# An antibody Fv against the RNase III domain of Ribonuclease 3

The starting design is an antibody Fv that sits across a mostly helical face of the RNase III domain of Ribonuclease 3 from Syntrophobacter fumaroxidans. All structures and binding outcomes here are computed predictions, with no experimental measurement behind them.

Target sequence: LEALQNLLGYRFGDEGLLHRALVHRSYLHENPHLDEKDNETLEFLGDAVLGLAISHFLLEQFPDYNEGELSRLRSAIVNERELTRIAVELNLGEYLLLGKGEEMTGGRRKASLLADSLEALLASIYLDGG

Starting design: VH: QVQLQESGPGLVKPSETLSLTCTVSGFTSFFYVLHWVRQAPGKGLEWLGVIISGGVTEYNTPFTSRLTISVDTSKNQFSLKLSSVTAADTAVYYCARQVKSHFAHWGQGTLVTVSS VL: EIVLTQSPDFQSVTPKEKVTITCRASQSVSKSLHWYQQKPDQSPKLLIKHASQSASGIPSRFSGSGSGTDFTLTINSLEAEDAATYYCQQLKRDPSTFGQGTKLEIK

This is the structural model for those sequences.
Amino acid sequence: LEALQNLLGYRFGDEGLLHRALVHRSYLHENPHLDEKDNETLEFLGDAVLGLAISHFLLEQFPDYNEGELSRLRSAIVNERELTRIAVELNLGEYLLLGKGEEMTGGRRKASLLADSLEALLASIYLDGG
Amino acid sequence: QVQLQESGPGLVKPSETLSLTCTVSGFTSFFYVLHWVRQAPGKGLEWLGVIISGGVTEYNTPFTSRLTISVDTSKNQFSLKLSSVTAADTAVYYCARQVKSHFAHWGQGTLVTVSS
Amino acid sequence: EIVLTQSPDFQSVTPKEKVTITCRASQSVSKSLHWYQQKPDQSPKLLIKHASQSASGIPSRFSGSGSGTDFTLTINSLEAEDAATYYCQQLKRDPSTFGQGTKLEIK
């Protein structure tokens, strides 16, 4: 996890948040004795955090753009393809905790899982430091 | 402190592709707005294009068919490729980072000469 | 495309004089106009952002004013190190454009 924090340029105060962002539900399904939460509710929060962060950035960079122009740019940034590309660049798939079934079907490389995990990671960063 | 450094070959033959890299030190953000600007010898500044977070690009109209701007965020490197160059493309090429709505940081520039 | 026209193109000036450089835009850029200083063999350096706000580390002798289409860069009490070419820039609309430049020399 230290290598991932180095790639992010962020050091967690609560590494439990980082761990949780990496826990896919399939892992807990196959390990029912663990008293842990998966990353699904972090993903929910992460979607909002990402939208806010990107909207704020675009508003500051392009104060003379109208709402339509800003929305078009945000859509180009916030999509599964781009989130997956970023997740791959972080090697995020190598850190995911997956069930054996999901692992065998290539879950570490699935676009939806990578994009969702990136959003969960953003939520964990938000909760850890604001 | 953010620093930008352009690099690439100083001499390019006519009709070939000019290829430059801008390396950004101290940059770890997923958010970026980076511009390319050039200056022909003895002339003024000419805006070429911009790349924005998500890989979104916009090019100055005369260059839309010849210019490609790209990024490799894992290396903090931005690239410019200008195809089918002529002597008119001889210039000092700069990368510049936009902070809010102005160019806060400029690279040192690199001279590219287009000559036979 | 928004054309920026600077005046004068060139001026030879004596140290300690007040220098005024103007920039006229072909259409309104509101306050999205910035001023840069470029010394020989150097990259441009931001002086004034958003028409009138000094960039970090810029001497107080530099000031900017204007909004809309007419803008002014003022150097109060010119120093020898101010010999350079000065550019205005708009970043309101793509393509971003620069004025043709104003070269100041010291005599």

Numbering runs sequentially along each chain and follows no antibody scheme. Heavy-chain CDR-H1 and CDR-H2 cover a hydrophobic surface that includes target I54, F57, L73, I77, I86 and L90. CDR-H3 hydrogen bonds to target Q61, where a helix runs into a loop, and light-chain CDR-L3 meets that loop at target D64 and Y65.

## CDR-H1 and the edge of CDR-H3

Round 1 tries heavy-chain F30R, and predicted binding is far weaker. The phenylalanine rests against target I86 and L90, whereas the arginine variant cannot be placed reliably on the target. The likely problem is putting a charge against two aliphatic side chains that cannot make up for its lost hydration. The start remains the working design.

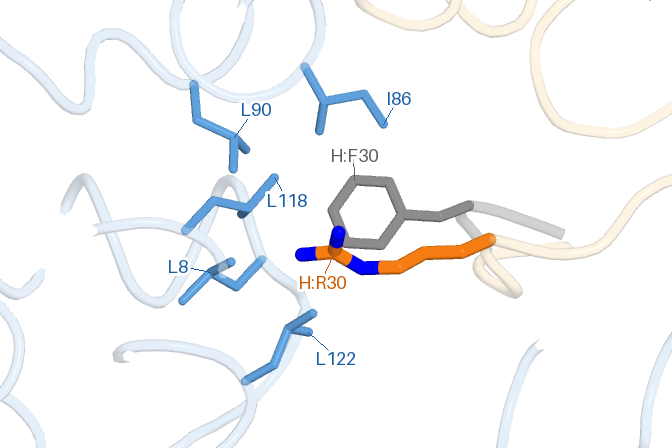
Heavy-chain F30R is overlaid on the earlier pose, with the old side chain gray, the new one orange, and target residues including I86 and L90 blue. Each close-up shows one of several predicted models, with close polar atoms joined by dashes; the description keeps to bonds found in a majority of the models.

Round 2 makes heavy-chain V99Y, which leaves predicted binding about the same. Valine and tyrosine both only graze target Q61, so the ring appears to have little to do. Elsewhere, heavy-chain S29 gains hydrogen bonds to target R85 and E89, and heavy-chain F30 reaches target L50. These extra contacts bring no clear benefit, and the substitution is not kept.

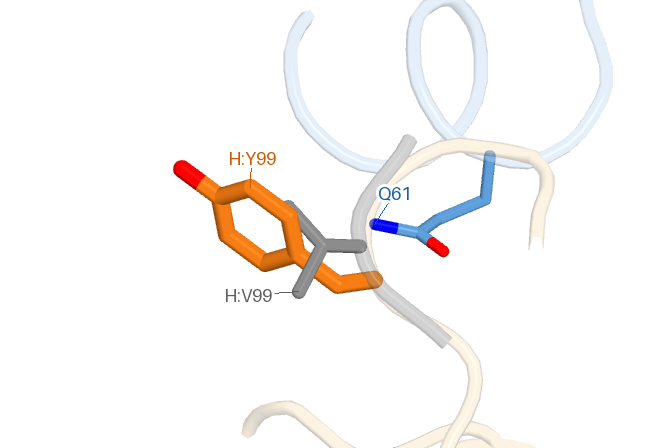
Heavy-chain V99Y is shown beside target Q61.

## CDR-H2 and the surrounding loops

With heavy-chain G54E, round 3 gives a poorer predicted binder. The glycine lies just within reach of target A76, I77 and E82, and the variant has no dependable binding geometry. Glutamate plausibly crowds this spot while bringing a negative charge close to target E82.

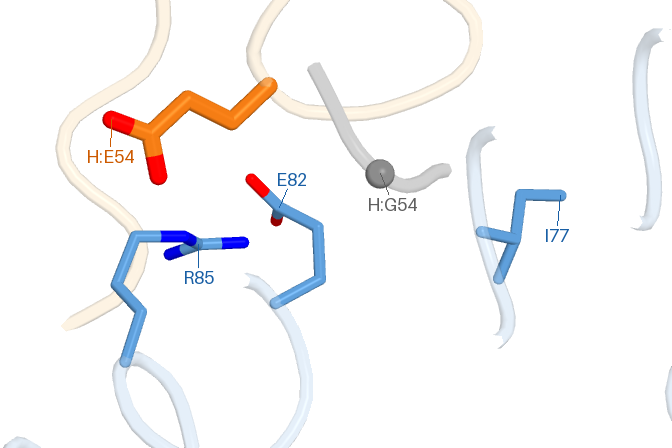
Heavy-chain G54E is superimposed on the earlier pose near target I77, E82 and R85.

Round 4 combines heavy-chain V33M + G54F with light-chain K92H, and the result is a much poorer predicted binder. Beforehand, heavy-chain V33 nestles against target F57, Q61 and F62, and light-chain K92 forms a salt bridge with target D64. The variant's placement is too uncertain to read contacts from. Both heavy-chain substitutions add bulk, and the mostly neutral histidine is a weak partner for aspartate, but their effects cannot be separated.

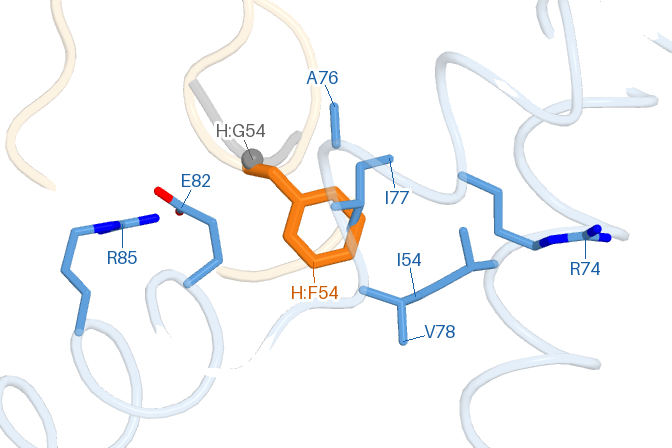
Heavy-chain G54F is overlaid on the earlier pose among target residues including A76, I77, E82 and R85.

Round 5 tests heavy-chain S53D, and predicted binding is weaker. Serine lies against target I77, while the aspartate variant settles into no trustworthy pose. A carboxylate is costly to strip of water, which probably makes it a bad neighbor for isoleucine.

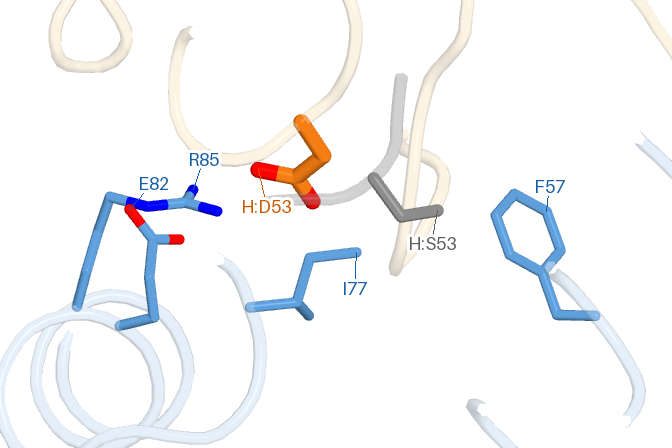
Heavy-chain S53D is shown with target F57, I77, E82 and R85.

## The heavy-chain loops around target F57 to P63

Round 6 brings in heavy-chain I52M + V99H + S101Y and is a far poorer predicted binder. In the working design, heavy-chain I52 contacts target F62 and L73, heavy-chain V99 skims target Q61, and heavy-chain S101 lies against target P63. No reliable complex emerges for the variant. Tyrosine may be too large beside the proline, or flexible methionine may fit less well than isoleucine, but this round isolates neither.

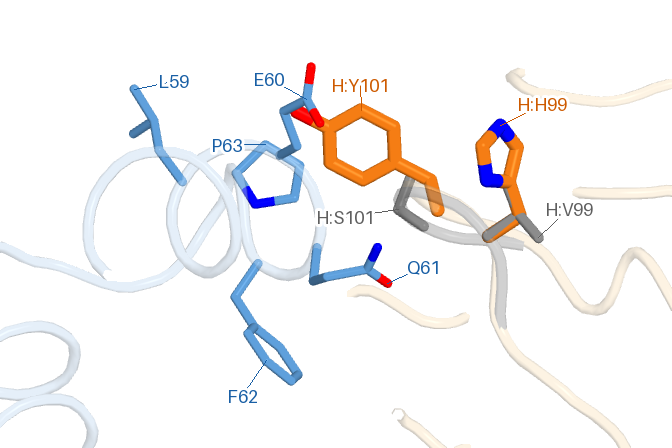
Heavy-chain S101Y + V99H are placed on the earlier pose alongside target L59 through P63.

In round 7, heavy-chain Y32M + S53Y + K100A makes predicted binding much weaker. Originally, heavy-chain Y32 brushes target F57, heavy-chain S53 meets target I77, and the backbone of heavy-chain K100 hydrogen bonds to target Q61. Alanine could in principle keep that backbone bond, so crowding by the new tyrosine is a tempting explanation. With simultaneous substitutions and no credible pose, it stays a guess.

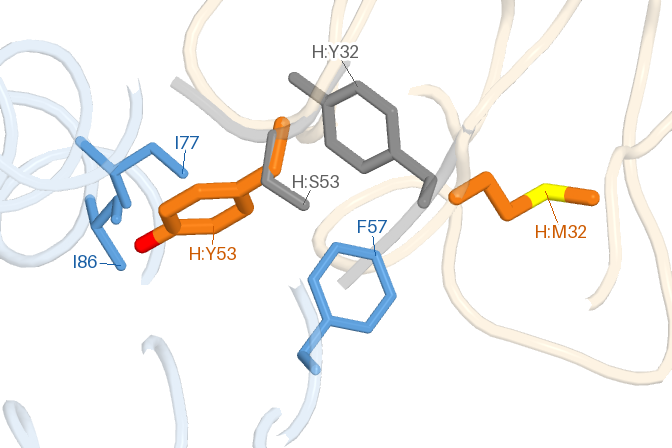
Heavy-chain S53Y + Y32M are overlaid on the earlier pose with target F57, I77 and I86.

Round 8 changes a single residue, heavy-chain Q98R, and predicted binding is far weaker. The glutamine hydrogen bonds to both the backbone and the side chain of target Q61, while the arginine variant cannot be positioned with confidence. An amide can both donate and accept hydrogen bonds. Arginine's side chain is longer and only donates, so it probably cannot reproduce the arrangement. The working design is still the start.

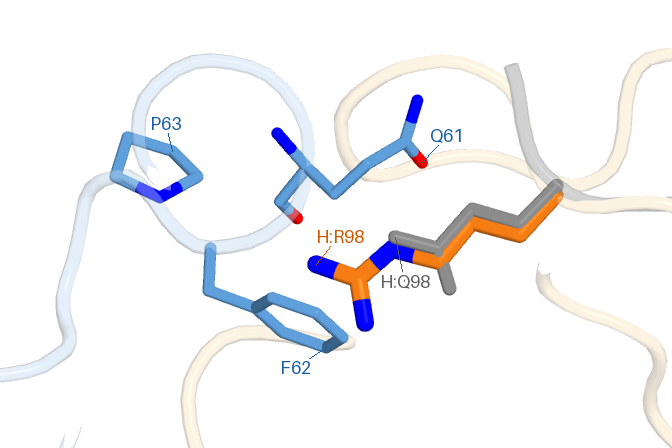
Heavy-chain Q98R is superimposed on the earlier pose next to target Q61, F62 and P63.

## Both chains, from the target loop to the helices

Round 9 joins heavy-chain S53A + S101G to light-chain K92Y, giving a better predicted binder. Heavy-chain A53 keeps the contact with target I77 and adds target F57, as suits a small nonpolar residue. Heavy-chain G101 trades serine's packing against target P63 for a backbone hydrogen bond to target Q61, perhaps because glycine lets the loop bend more freely. Light-chain Y92 gives up the salt bridge but still lies against target D64.

Nearby, heavy-chain V56 reaches target A76, the backbone of heavy-chain Q98 bonds to target Q61, and light-chain R93 bonds to the backbone of target D64. No single substitution can take the credit, and all three go forward as the working design.

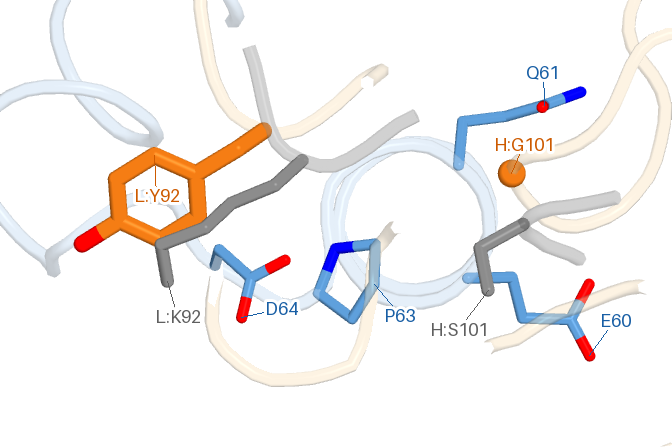
Heavy-chain S101G and light-chain K92Y are shown with target E60, Q61, P63 and D64.

Round 10 applies heavy-chain I52S with light-chain R93M + D94G, and predicted binding is much weaker. In the working design, heavy-chain I52 leans on target F57 and F62. Light-chain R93 bonds to the target D64 backbone, lies against target Y65 and forms a salt bridge with target E69, while light-chain D94 hardly reaches target Y65. The variant lacks a reliable pose. Losing isoleucine's hydrophobic bulk or arginine's charge could each account for the result.

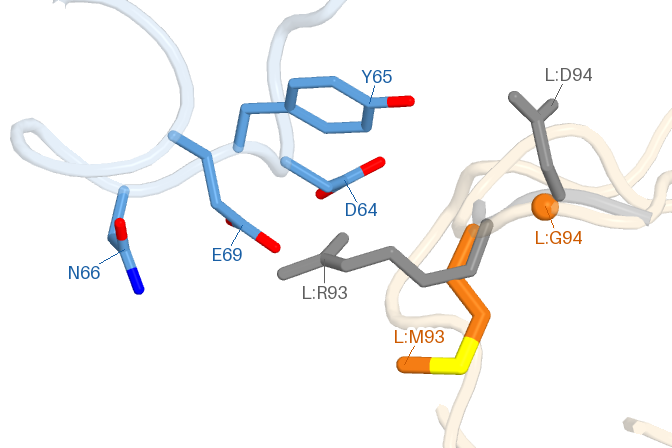
Light-chain R93M + D94G are laid over the earlier pose near target D64, Y65, N66 and E69.

Heavy-chain F30S + V33Y with light-chain Y92H makes round 11 a far poorer predicted binder. The replaced residues contact target I86, target F57 and Q61, and target D64, respectively, and the new contacts cannot be assigned with any certainty. Serine removes the same ring as in round 1, and tyrosine may overfill the valine's space, though the blame cannot be divided.

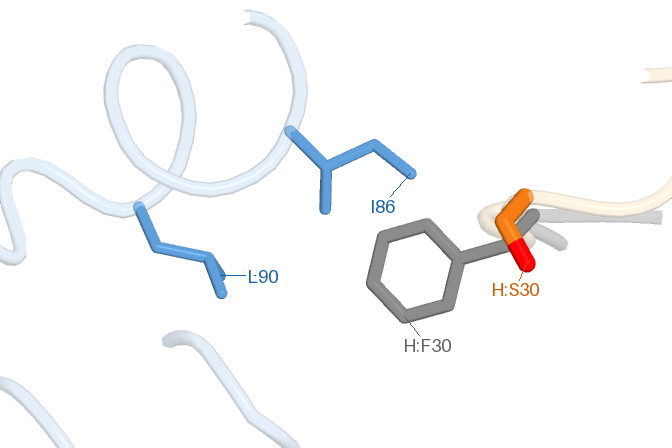
Heavy-chain F30S is overlaid on the earlier pose beside target I86 and L90.

Round 12 tries heavy-chain G101T, and predicted binding is far weaker. Glycine's backbone hydrogen bonds to target Q61, whereas the threonine variant finds no convincing placement. Threonine branches right next to the backbone, so it may crowd the target or disfavor the loop shape behind that bond. The starting serine is accommodated here, which suggests room for only the smallest residues.

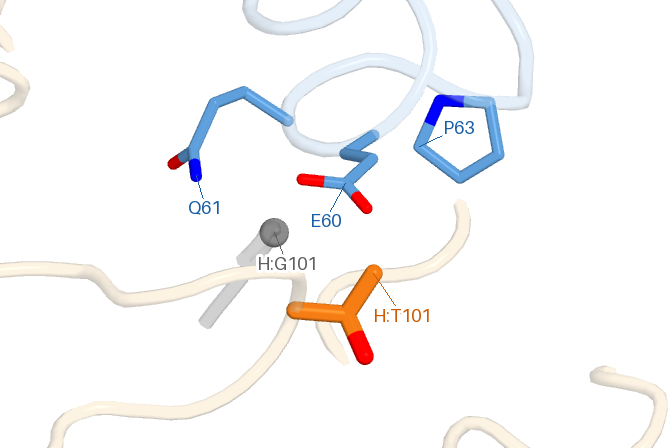
Heavy-chain G101T is shown with target E60, Q61 and P63.

## CDR-H1 and CDR-H2 around target I77

Round 13 makes heavy-chain F31L and yields a better predicted binder. Phenylalanine contacts target A53, I54 and F57. Leucine keeps the latter two and reaches target I77 in place of target A53. The smaller, branched side chain may fit between the helices more comfortably while staying hydrophobic. The gain comes even though heavy-chain V33, V56 and T73 lose packing against target F57, A76 and R85, respectively. This substitution joins the working design.

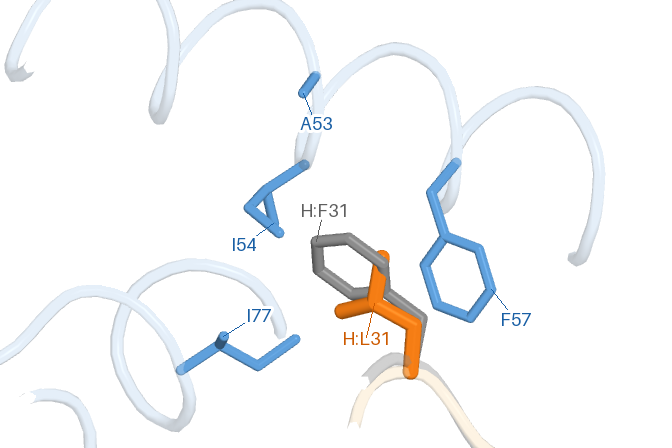
Heavy-chain F31L is shown among target A53, I54, F57 and I77.

Round 14 makes heavy-chain G54I, and predicted binding is weaker. Where glycine only skirts the surface, isoleucine presses against target E82 and I86 and makes a backbone hydrogen bond to target R85. Heavy-chain V33 and V56 also regain target F57 and A76.

In exchange, heavy-chain L31 loses target I77, heavy-chain T73 loses its hydrogen bond to target R85, and heavy-chain K100 loses target E60. The added side chain seems to shift the Fv at a cost to the wider interface, and it is not kept.

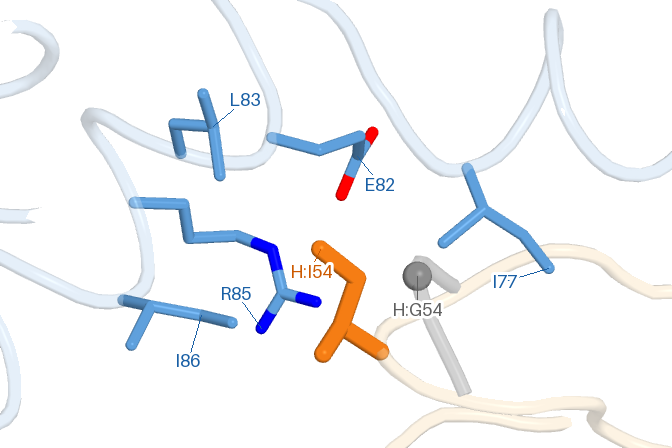
Heavy-chain G54I is shown near target I77, E82, R85 and I86, with the old binder laid onto the new pose.

Round 15 tests heavy-chain G54Y, a much poorer predicted binder than the working design. Tyrosine lies against target I77, E82 and I86, and its backbone bonds to target R85. The gains and losses elsewhere repeat those of round 14, with heavy-chain V56 also touching target I77. The contacts alone do not explain the larger drop, although a bulkier residue may strain the fit further.

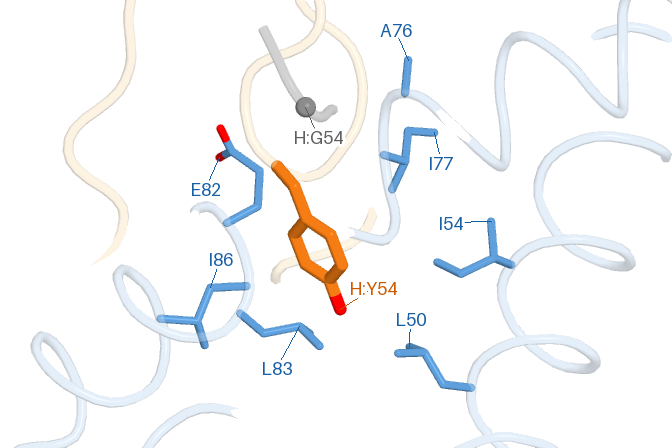
Heavy-chain G54Y is shown among target residues including A76, I77, E82 and I86.

## The interface as a whole

The best design comes from round 13 and carries heavy-chain F31L + S53A + S101G with light-chain K92Y. It is a far better predicted binder than the start, and its interface is modelled with confidence.

Final design: VH: QVQLQESGPGLVKPSETLSLTCTVSGFTSFLYVLHWVRQAPGKGLEWLGVIIAGGVTEYNTPFTSRLTISVDTSKNQFSLKLSSVTAADTAVYYCARQVKGHFAHWGQGTLVTVSS VL: EIVLTQSPDFQSVTPKEKVTITCRASQSVSKSLHWYQQKPDQSPKLLIKHASQSASGIPSRFSGSGSGTDFTLTINSLEAEDAATYYCQQLYRDPSTFGQGTKLEIK

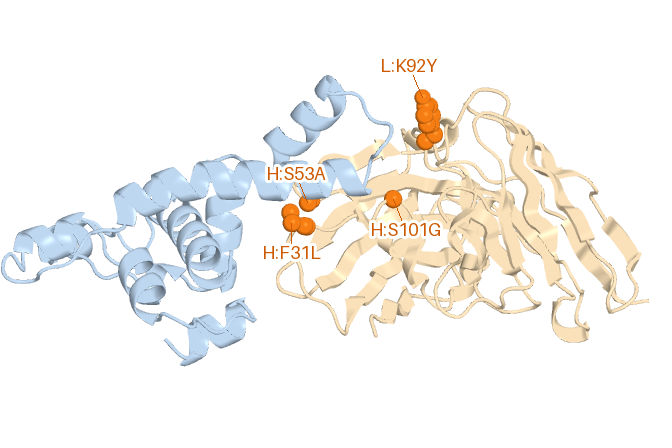
The final complex is shown with the target pale blue, the binder pale orange, and the side chains that differ from the start as orange spheres.

On the target's helices, the predictions favor hydrophobic side chains of a fitting size. Heavy-chain F30 covers target I86 and L90, heavy-chain L31 fits among target I54, F57 and I77, and heavy-chain V33 and I52 meet target F62. Where the loops approach closely, small residues are favored: alanine at heavy-chain 53 and glycine at heavy-chain 54 and 101.

Polar recognition centers on target Q61, held by the amide of heavy-chain Q98 and the CDR-H3 backbone. Light-chain Y92 and R93 cover target D64, Y65 and E69, though both positions are varied only alongside others. At the rim, heavy-chain E58 pairs with target R72, heavy-chain T73 bonds to target R85 and E89, and light-chain S32 bonds to target D64, none of them tested by substitution.

The predictions argue against charge beside the hydrophobic surface, as with arginine at heavy-chain 30 or acidic residues at heavy-chain 53 and 54. They also disfavor arginine at heavy-chain 98, threonine at heavy-chain 101, and bulk at heavy-chain 54, even when that bulk makes new contacts of its own.